# Recognition of a Clostridium DUF960 protein by a minibinder

The surface covered on the target, a DUF960 domain-containing protein from Clostridium, consisted mainly of a helix bearing hydrophobic and acidic side chains, and the edge of a neighboring strand. A 67-residue minibinder met it with three helices and a loop. Nothing here was measured: all structures and outcomes were predicted.

Target sequence: MVSRQVNEIVPVEIQILMWNMIDELKLKIELDYLQIFRLKKKEDKVIIEHEQEVPPYKEQYELHEDNISIEHDIKIYVIDSIDYSTMILSSEY

Starting binder sequence: HLTREEKERLMEEIVEGFRQAIREAAAASPGGVIGLDSAAFSSLSRRLRRLMKYAPEMMEYYHRLFQ

Here is the predicted structure of the unmutated complex.
């Protein structure tokens, strides 16, 4: 599930990348119930930071695609429930 | 003119393409900042945007894969 606000401001490519980053992490370590993404606007790129608290994990990605941009920095939570996961802005928590 | 099944396969191919591109980029940059800057990303982005314009319902299909 993806909130309306996330759909409005986060490019669809970045949404897919965030879900895929979680799925790739699941293959390596145990997932925390809370996944944190920090999307950072830079002049020529977008930084995607992915982290969880327990077990500790943090990774930084640089996206260099001219057609994919954000207007400002965005902090996103992906919250896992037993039956589904929800992607929201941190301000929606 | 694409069938629903053909649209679904295209969406799945695009999602898997992004997954593979992440995997390859991570392997190339162990322990550092992972660069997502290949021609594969540009191609996948373009294909995704065309698919979303042609068949916007595929975004709903994609979300169901992550429930």

Each step edited the baseline, the best binder up to that point, and was compared with it.

## 1. Phenylalanine 18 to tyrosine, valine 33 to alanine

In the binder's first helix, Phe18 rested on target Glu13, Ile16 and Leu17; in its loop, Val33 touched target Gln60 and Glu62. The variant's affinity was estimated to be close to that of the baseline, which was retained. Both replacements kept those contacts, suggesting room for a hydroxyl at 18 and little need for bulk at 33.

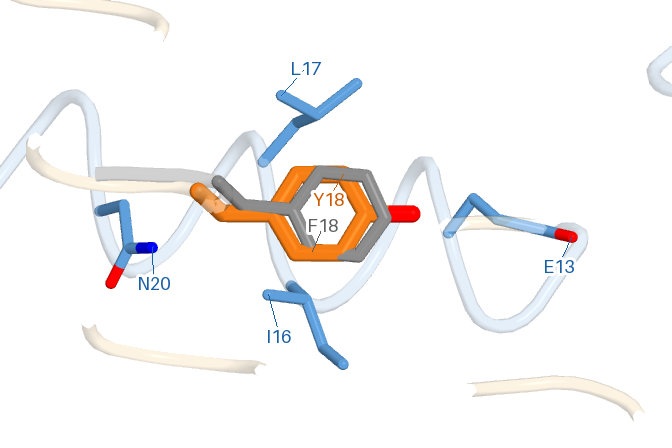
Binder phenylalanine 18 (gray) to tyrosine (orange), with target Glu13, Ile16 and Leu17 (blue). Here and below, any dashes link polar atoms that lie close in one sampled model; the text counts only contacts that most of the models share.

## 2. Valine 33 to leucine, leucine 48 to valine

Binder Val33 lay against the target strand, and Leu48, in the second helix, covered target Val12, Glu13 and Ile16. With these edits, predicted affinity fell far below the baseline's. The binder shifted: its Leu33 met target Met1 and Ser3, while its Val48 only grazed target Ile16. Either added bulk in the loop or lost reach from the helix could have unseated it.

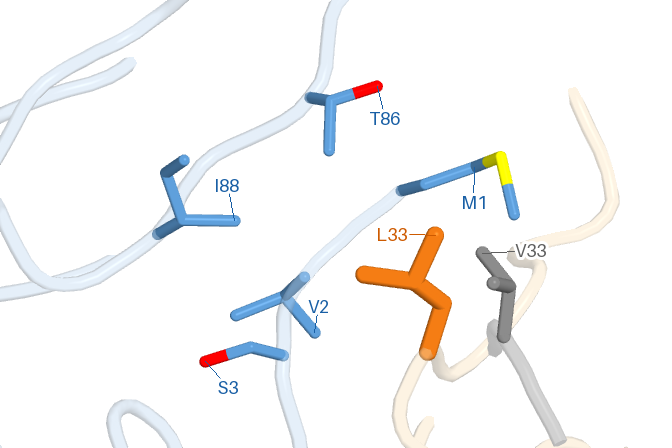
Binder valine 33 to leucine near target Met1, Val2 and Ser3, with the old binder overlaid on the new pose.

## 3. Arginine 19 to lysine

From the binder's first helix, Arg19 hydrogen-bonded to target Asn20, touched Glu24 and formed a salt bridge with Asp23. The binder carrying lysine roughly matched the baseline in predicted binding and was not adopted. The hydrogen bond disappeared, but the preserved packing and salt bridge apparently sufficed.

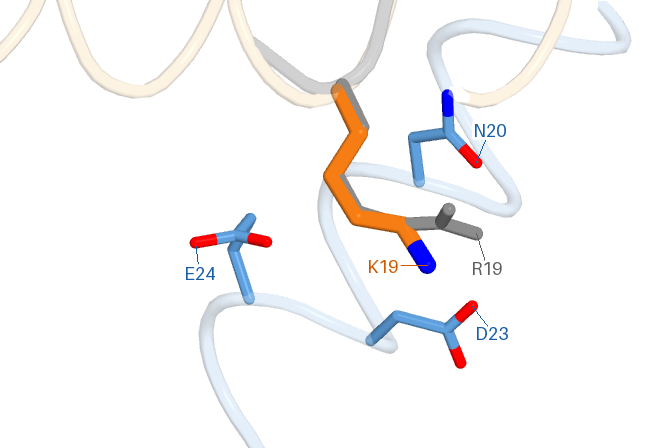
Binder arginine 19 to lysine, with target Asn20, Asp23 and Glu24.

## 4. Methionine 59 to isoleucine

Met59, in the binder's third helix, leaned on target Val12. The edited binder was predicted to engage the target about as tightly as the baseline, which stood. Isoleucine only brushed target Asn7 and Val12, so close packing here probably contributed little.

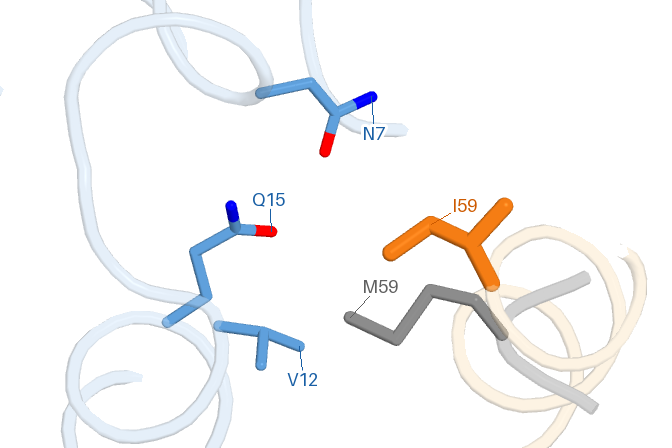
Binder methionine 59 to isoleucine, with target Asn7, Val12 and Gln15.

## 5. Arginine 49 to serine

Arg49, in the binder's second helix, lay against target Glu13 in a salt bridge. Owing to the edit, the modelled complex weakened. Serine hydrogen-bonded to that glutamate, while binder Ser45 lost contact with it. A neutral hydroxyl seemed a poor substitute for a complementary charge.

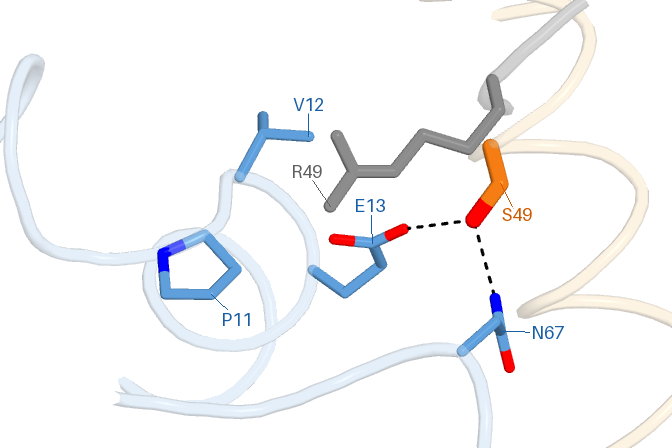
Binder arginine 49 to serine, with target Pro11, Val12 and Glu13.

## 6. Arginine 19 to histidine, valine 33 to glutamine

Binder Arg19 contacted target Asn20, Asp23 and Glu24; binder Val33 touched target Gln60 and Glu62. The variant's affinity was estimated to be lower than the baseline's. Histidine hydrogen-bonded to target Asn20 and Glu24, and glutamine to target Gln60. These bonds may not have repaid the lost salt bridge to target Asp23, although neither edit was tested alone.

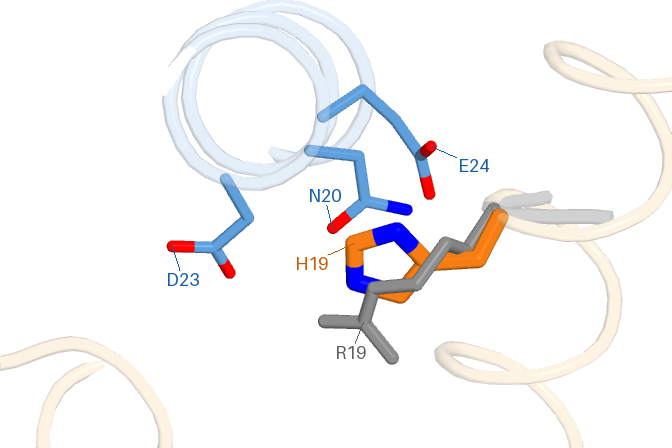
Binder arginine 19 to histidine, with target Asn20, Asp23 and Glu24.

## 7. Isoleucine 22 to lysine, arginine 23 to histidine

In the binder's first helix, Ile22 sat against target Leu17 and Asn20, and Arg23 paired with target Glu24. With both edits, computed affinity dropped far below the baseline's. Lysine took over the salt bridge but left target Leu17, and histidine found no stable partner. Binder Val15 and Arg19 also lost polar contacts, suggesting a disturbance along the helix.

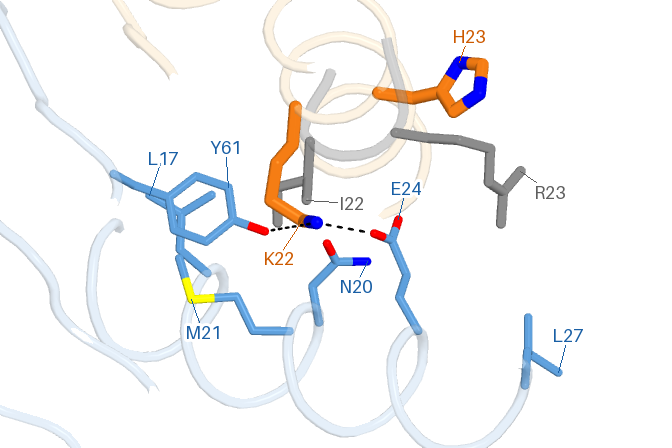
Binder isoleucine 22 to lysine and arginine 23 to histidine, with target Leu17, Asn20, Met21, Glu24 and Tyr61.

## 8. Glycine 35 to valine, lysine 53 to arginine

Gly35, in the binder's loop, grazed target Glu62; Lys53, in its second helix, made no lasting contact. The binder carrying both edits outperformed the baseline in predicted binding and replaced it. Valine lightly touched target Glu62 and His64, and arginine remained unengaged. These contacts offered little explanation, though valine may have stiffened the loop.

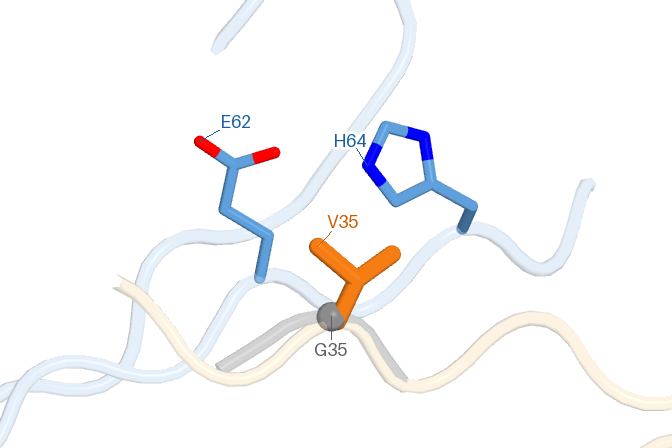
Binder glycine 35 to valine, with target Glu62 and His64.

## 9. Phenylalanine 41 to tyrosine, phenylalanine 66 to tyrosine

Phe41, in the binder's second helix, now nestled among target Leu17, Leu63, Glu65 and Ile68; Phe66, in its third, touched target Trp19 and Asn20. The variant was predicted to engage the target less tightly than the baseline. Binder Tyr66 gained a hydrogen bond to target Asn20, but binder Tyr41 kept only target Leu17. A hydroxyl may have fitted that largely nonpolar patch poorly, though either edit could have been responsible.

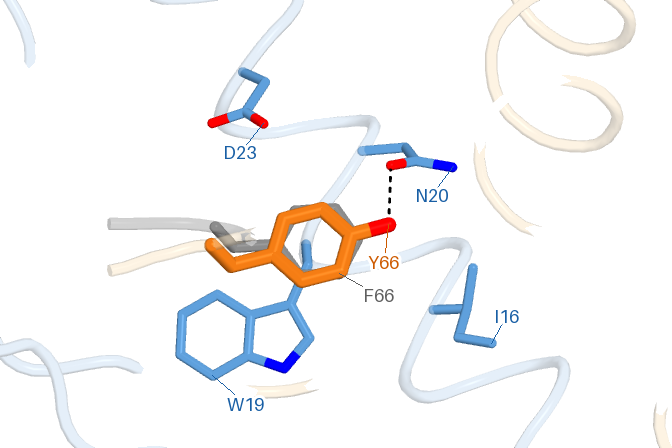
Binder phenylalanine 66 to tyrosine, with target Trp19, Asn20 and Asp23.

## 10. Alanine 21 to leucine, serine 42 to alanine

Ala21, in the binder's first helix, had no regular target partner; Ser42, in its second, hydrogen-bonded to target Glu65. Owing to these edits, the modelled complex strengthened, and the variant became the baseline. Leucine stayed off the target and alanine gave up the bond, but binder Ile22, Val35 and Phe41 gained contacts. The benefit may have come indirectly, through the binder's own packing or helix stability.

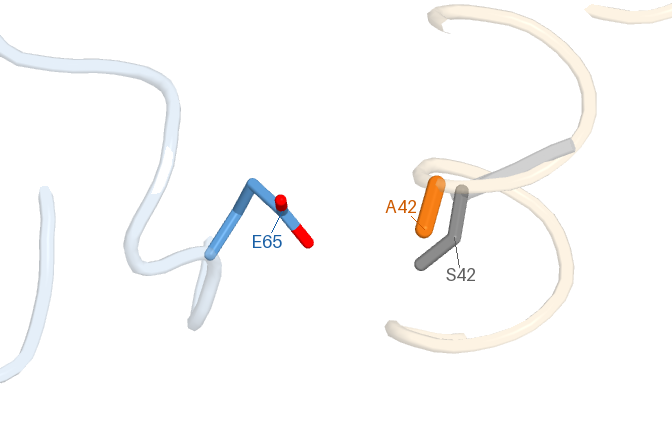
Binder serine 42 to alanine, with target Glu65.

## 11. Phenylalanine 18 to leucine

Binder Phe18 spanned target Glu13, Ile16 and Leu17. The variant's affinity was estimated to be far lower than the baseline's. Leucine reached only target Ile16, and binder Val15 and Arg19 lost contacts too. Since tyrosine had been tolerated, the position appeared to need the breadth of an aromatic ring.

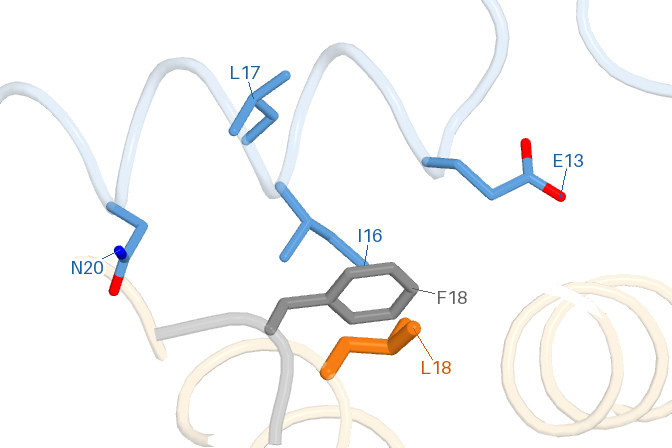
Binder phenylalanine 18 to leucine, with target Glu13, Ile16 and Leu17.

## 12. Phenylalanine 41 to lysine, arginine 49 to histidine

Binder Phe41 occupied the patch around target Leu17, Leu63 and Ile68, and binder Arg49 paired with target Glu13. With these edits, predicted affinity decreased sharply from the baseline. Lysine formed a salt bridge with target Glu65 but lost Glu13, Leu17 and Ile68; histidine replaced arginine's salt bridge with a hydrogen bond. The new ion pair probably could not offset both losses.

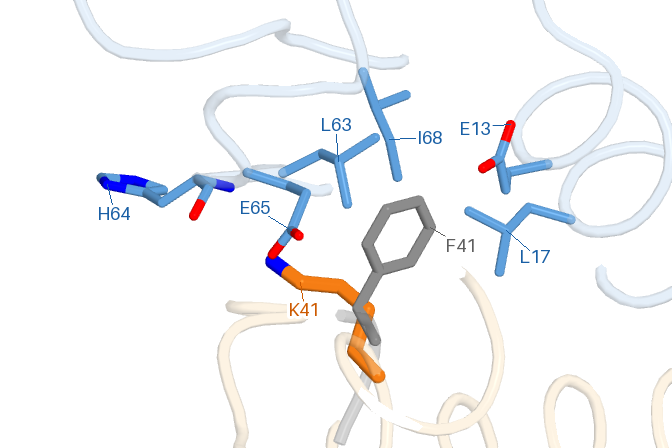
Binder phenylalanine 41 to lysine, with target Leu17, Leu63, Glu65 and Ile68.

## 13. Leucine 48 to lysine

Binder Leu48 covered target Val12, Glu13 and Ile16. The binder carrying lysine underperformed the baseline in predicted binding. Lysine left both hydrophobic partners and paired with target Glu13, which lost its bridge to binder Arg49. Nonpolar packing had apparently been spent merely to exchange one salt bridge for another.

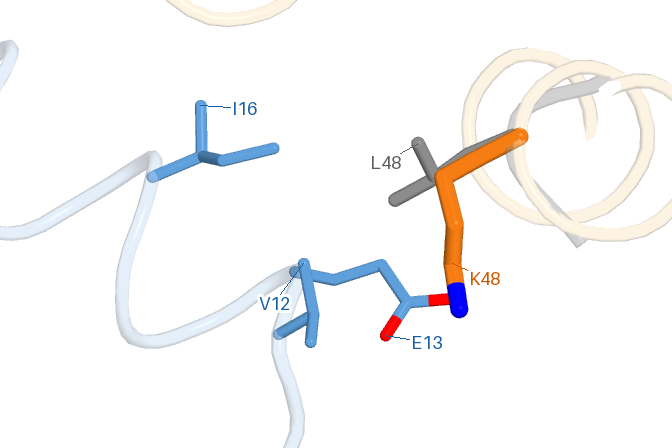
Binder leucine 48 to lysine, with target Val12, Glu13 and Ile16.

## 14. Serine 45 to tyrosine, phenylalanine 66 to serine

Ser45, in the binder's second helix, hydrogen-bonded to target Glu13; binder Phe66 lay on target Trp19 and Asn20. The variant was expected to hold the target less tightly than the baseline. Tyrosine reached target Asn67 and Ile68 but lost the hydrogen bond, while serine kept only target Trp19. Either loss could have mattered, as could the loosening of binder Tyr62 from target Val12 and Gln15.

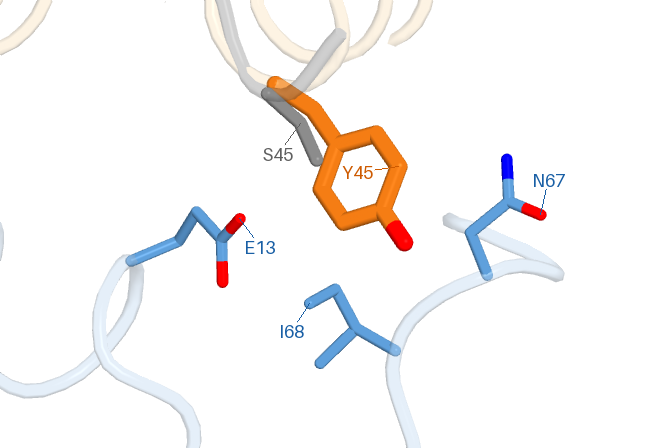
Binder serine 45 to tyrosine, with target Glu13, Asn67 and Ile68.

## 15. Histidine 63 to proline

His63, in the binder's third helix, touched target Val2. Owing to the edit, the modelled complex strengthened, and proline entered the baseline. It only skimmed target Met1 and Val2. The contacts did not explain the gain, which was unusual for proline in a helix.

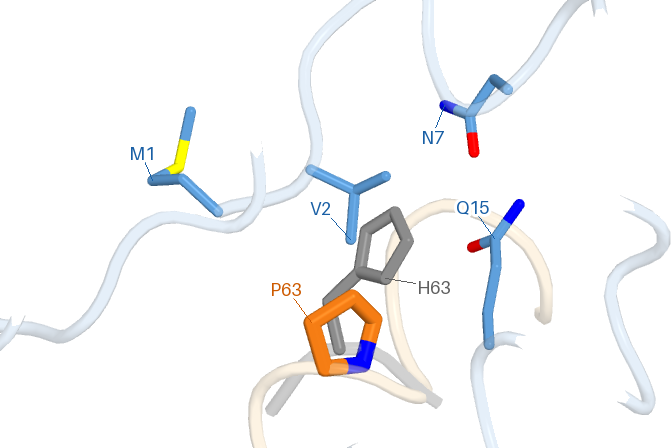
Binder histidine 63 to proline, with target Met1 and Val2.

## 16. Isoleucine 34 to proline, phenylalanine 41 to valine

Ile34, in the binder's loop, touched target Glu59 and Tyr61 and made backbone hydrogen bonds with Gln60 and Glu62; binder Phe41 filled the patch by target Leu17. The variant's affinity was estimated to be near that of the baseline, which was kept. Proline, lacking an amide hydrogen, lost the bond to target Gln60, and valine retained only target Leu63 and Glu65. New packing by binder Ile22 and Arg23 may have compensated.

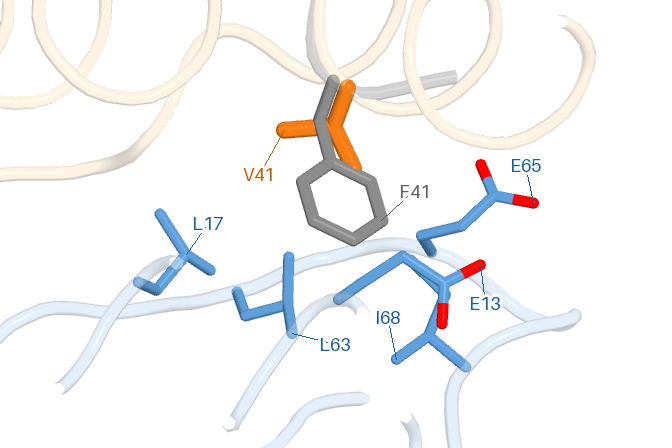
Binder phenylalanine 41 to valine, with target Leu17, Leu63, Glu65 and Ile68.

## 17. Valine 35 to lysine, leucine 36 to arginine

In the binder's loop, Val35 touched target Glu62, while Leu36 bonded to that residue backbone to backbone and lay against target Leu17 and Leu63. With these edits, computed affinity fell far below the baseline's. Neither new residue held contact, the binder moved, and its Val33 and Ile34 lost contacts with the strand. Charge at a hydrophobic anchor plausibly dislodged the loop, although the edits were not separated.

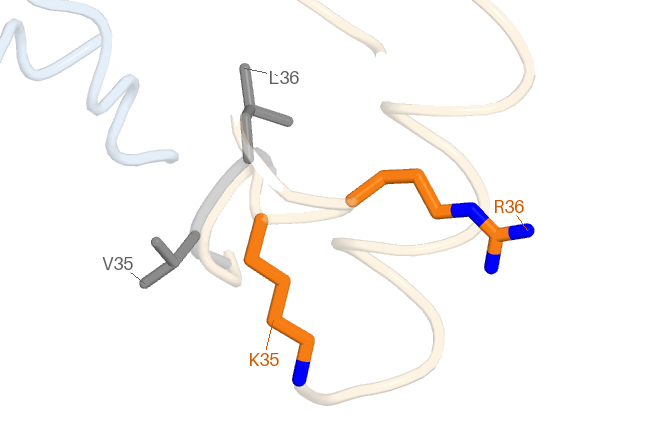
Binder valine 35 to lysine and leucine 36 to arginine, with the old binder overlaid on the new pose and no target residue near enough to draw.

## 18. Arginine 19 to lysine, leucine 48 to tyrosine

Binder Arg19 touched target Asn20 and now paired with Glu24; binder Leu48 covered target Val12, Glu13 and Ile16. The binder carrying both edits underperformed the baseline in predicted binding. Lysine lost the salt bridge, and tyrosine lost target Ile16. Tyrosine seemed the likelier cause, since lysine alone had been tolerated, albeit on an earlier baseline.

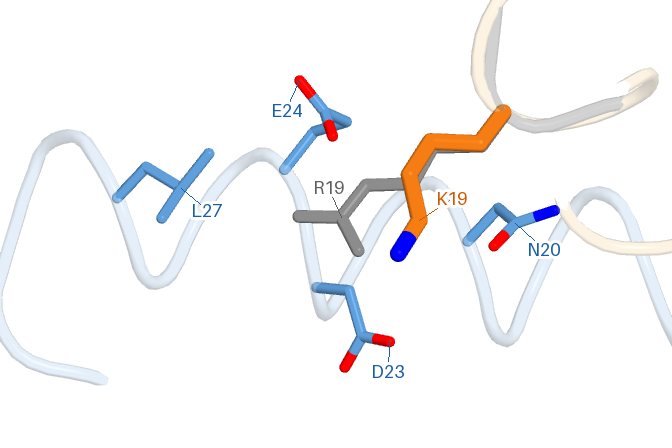
Binder arginine 19 to lysine, with target Asn20, Asp23 and Glu24.

## The resulting design and the target's preferences

The best design was that of step 15, predicted to bind far better than the start, with a confidently modelled interface. It carried alanine 21 to leucine, glycine 35 to valine, serine 42 to alanine, lysine 53 to arginine and histidine 63 to proline.

Final binder sequence: HLTREEKERLMEEIVEGFRQLIREAAAASPGGVIVLDSAAFASLSRRLRRLMRYAPEMMEYYPRLFQ

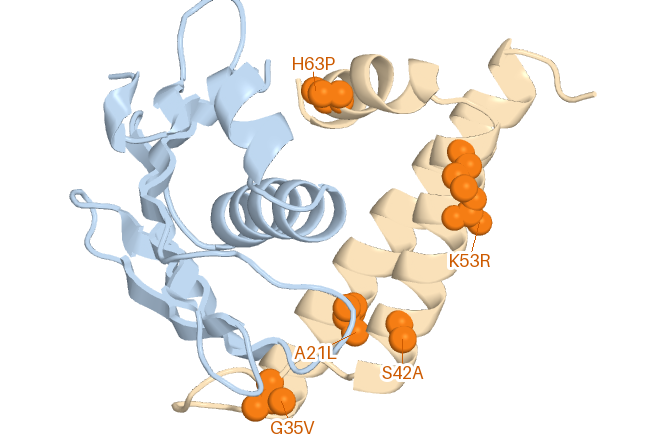
The final complex, with the target pale blue, the binder pale orange and side chains differing from the start as orange spheres.

The retained edits all lay at positions with little or no target contact, leaving the main anchors in place. Over target Val12, Ile16 and Leu17, the predictions favored a binder with an aromatic ring at 18 and leucine at 48. Toward target Glu13, Asp23 and Glu24, they favored arginine at 49 and a positive charge at 19. Paired edits gave less direct support to binder Ile22, Arg23, Ser45 and Phe66.

Along the target strand, the predictions favored backbone pairing by binder residues 34 and 36, with nonpolar side chains at 35, 36 and nearby 41. They argued against shrinking the anchors at 18 and 48, and against charge at hydrophobic positions: variants with lysine at 22, 41 or 48 each formed a new salt bridge, yet all were predicted to bind more weakly.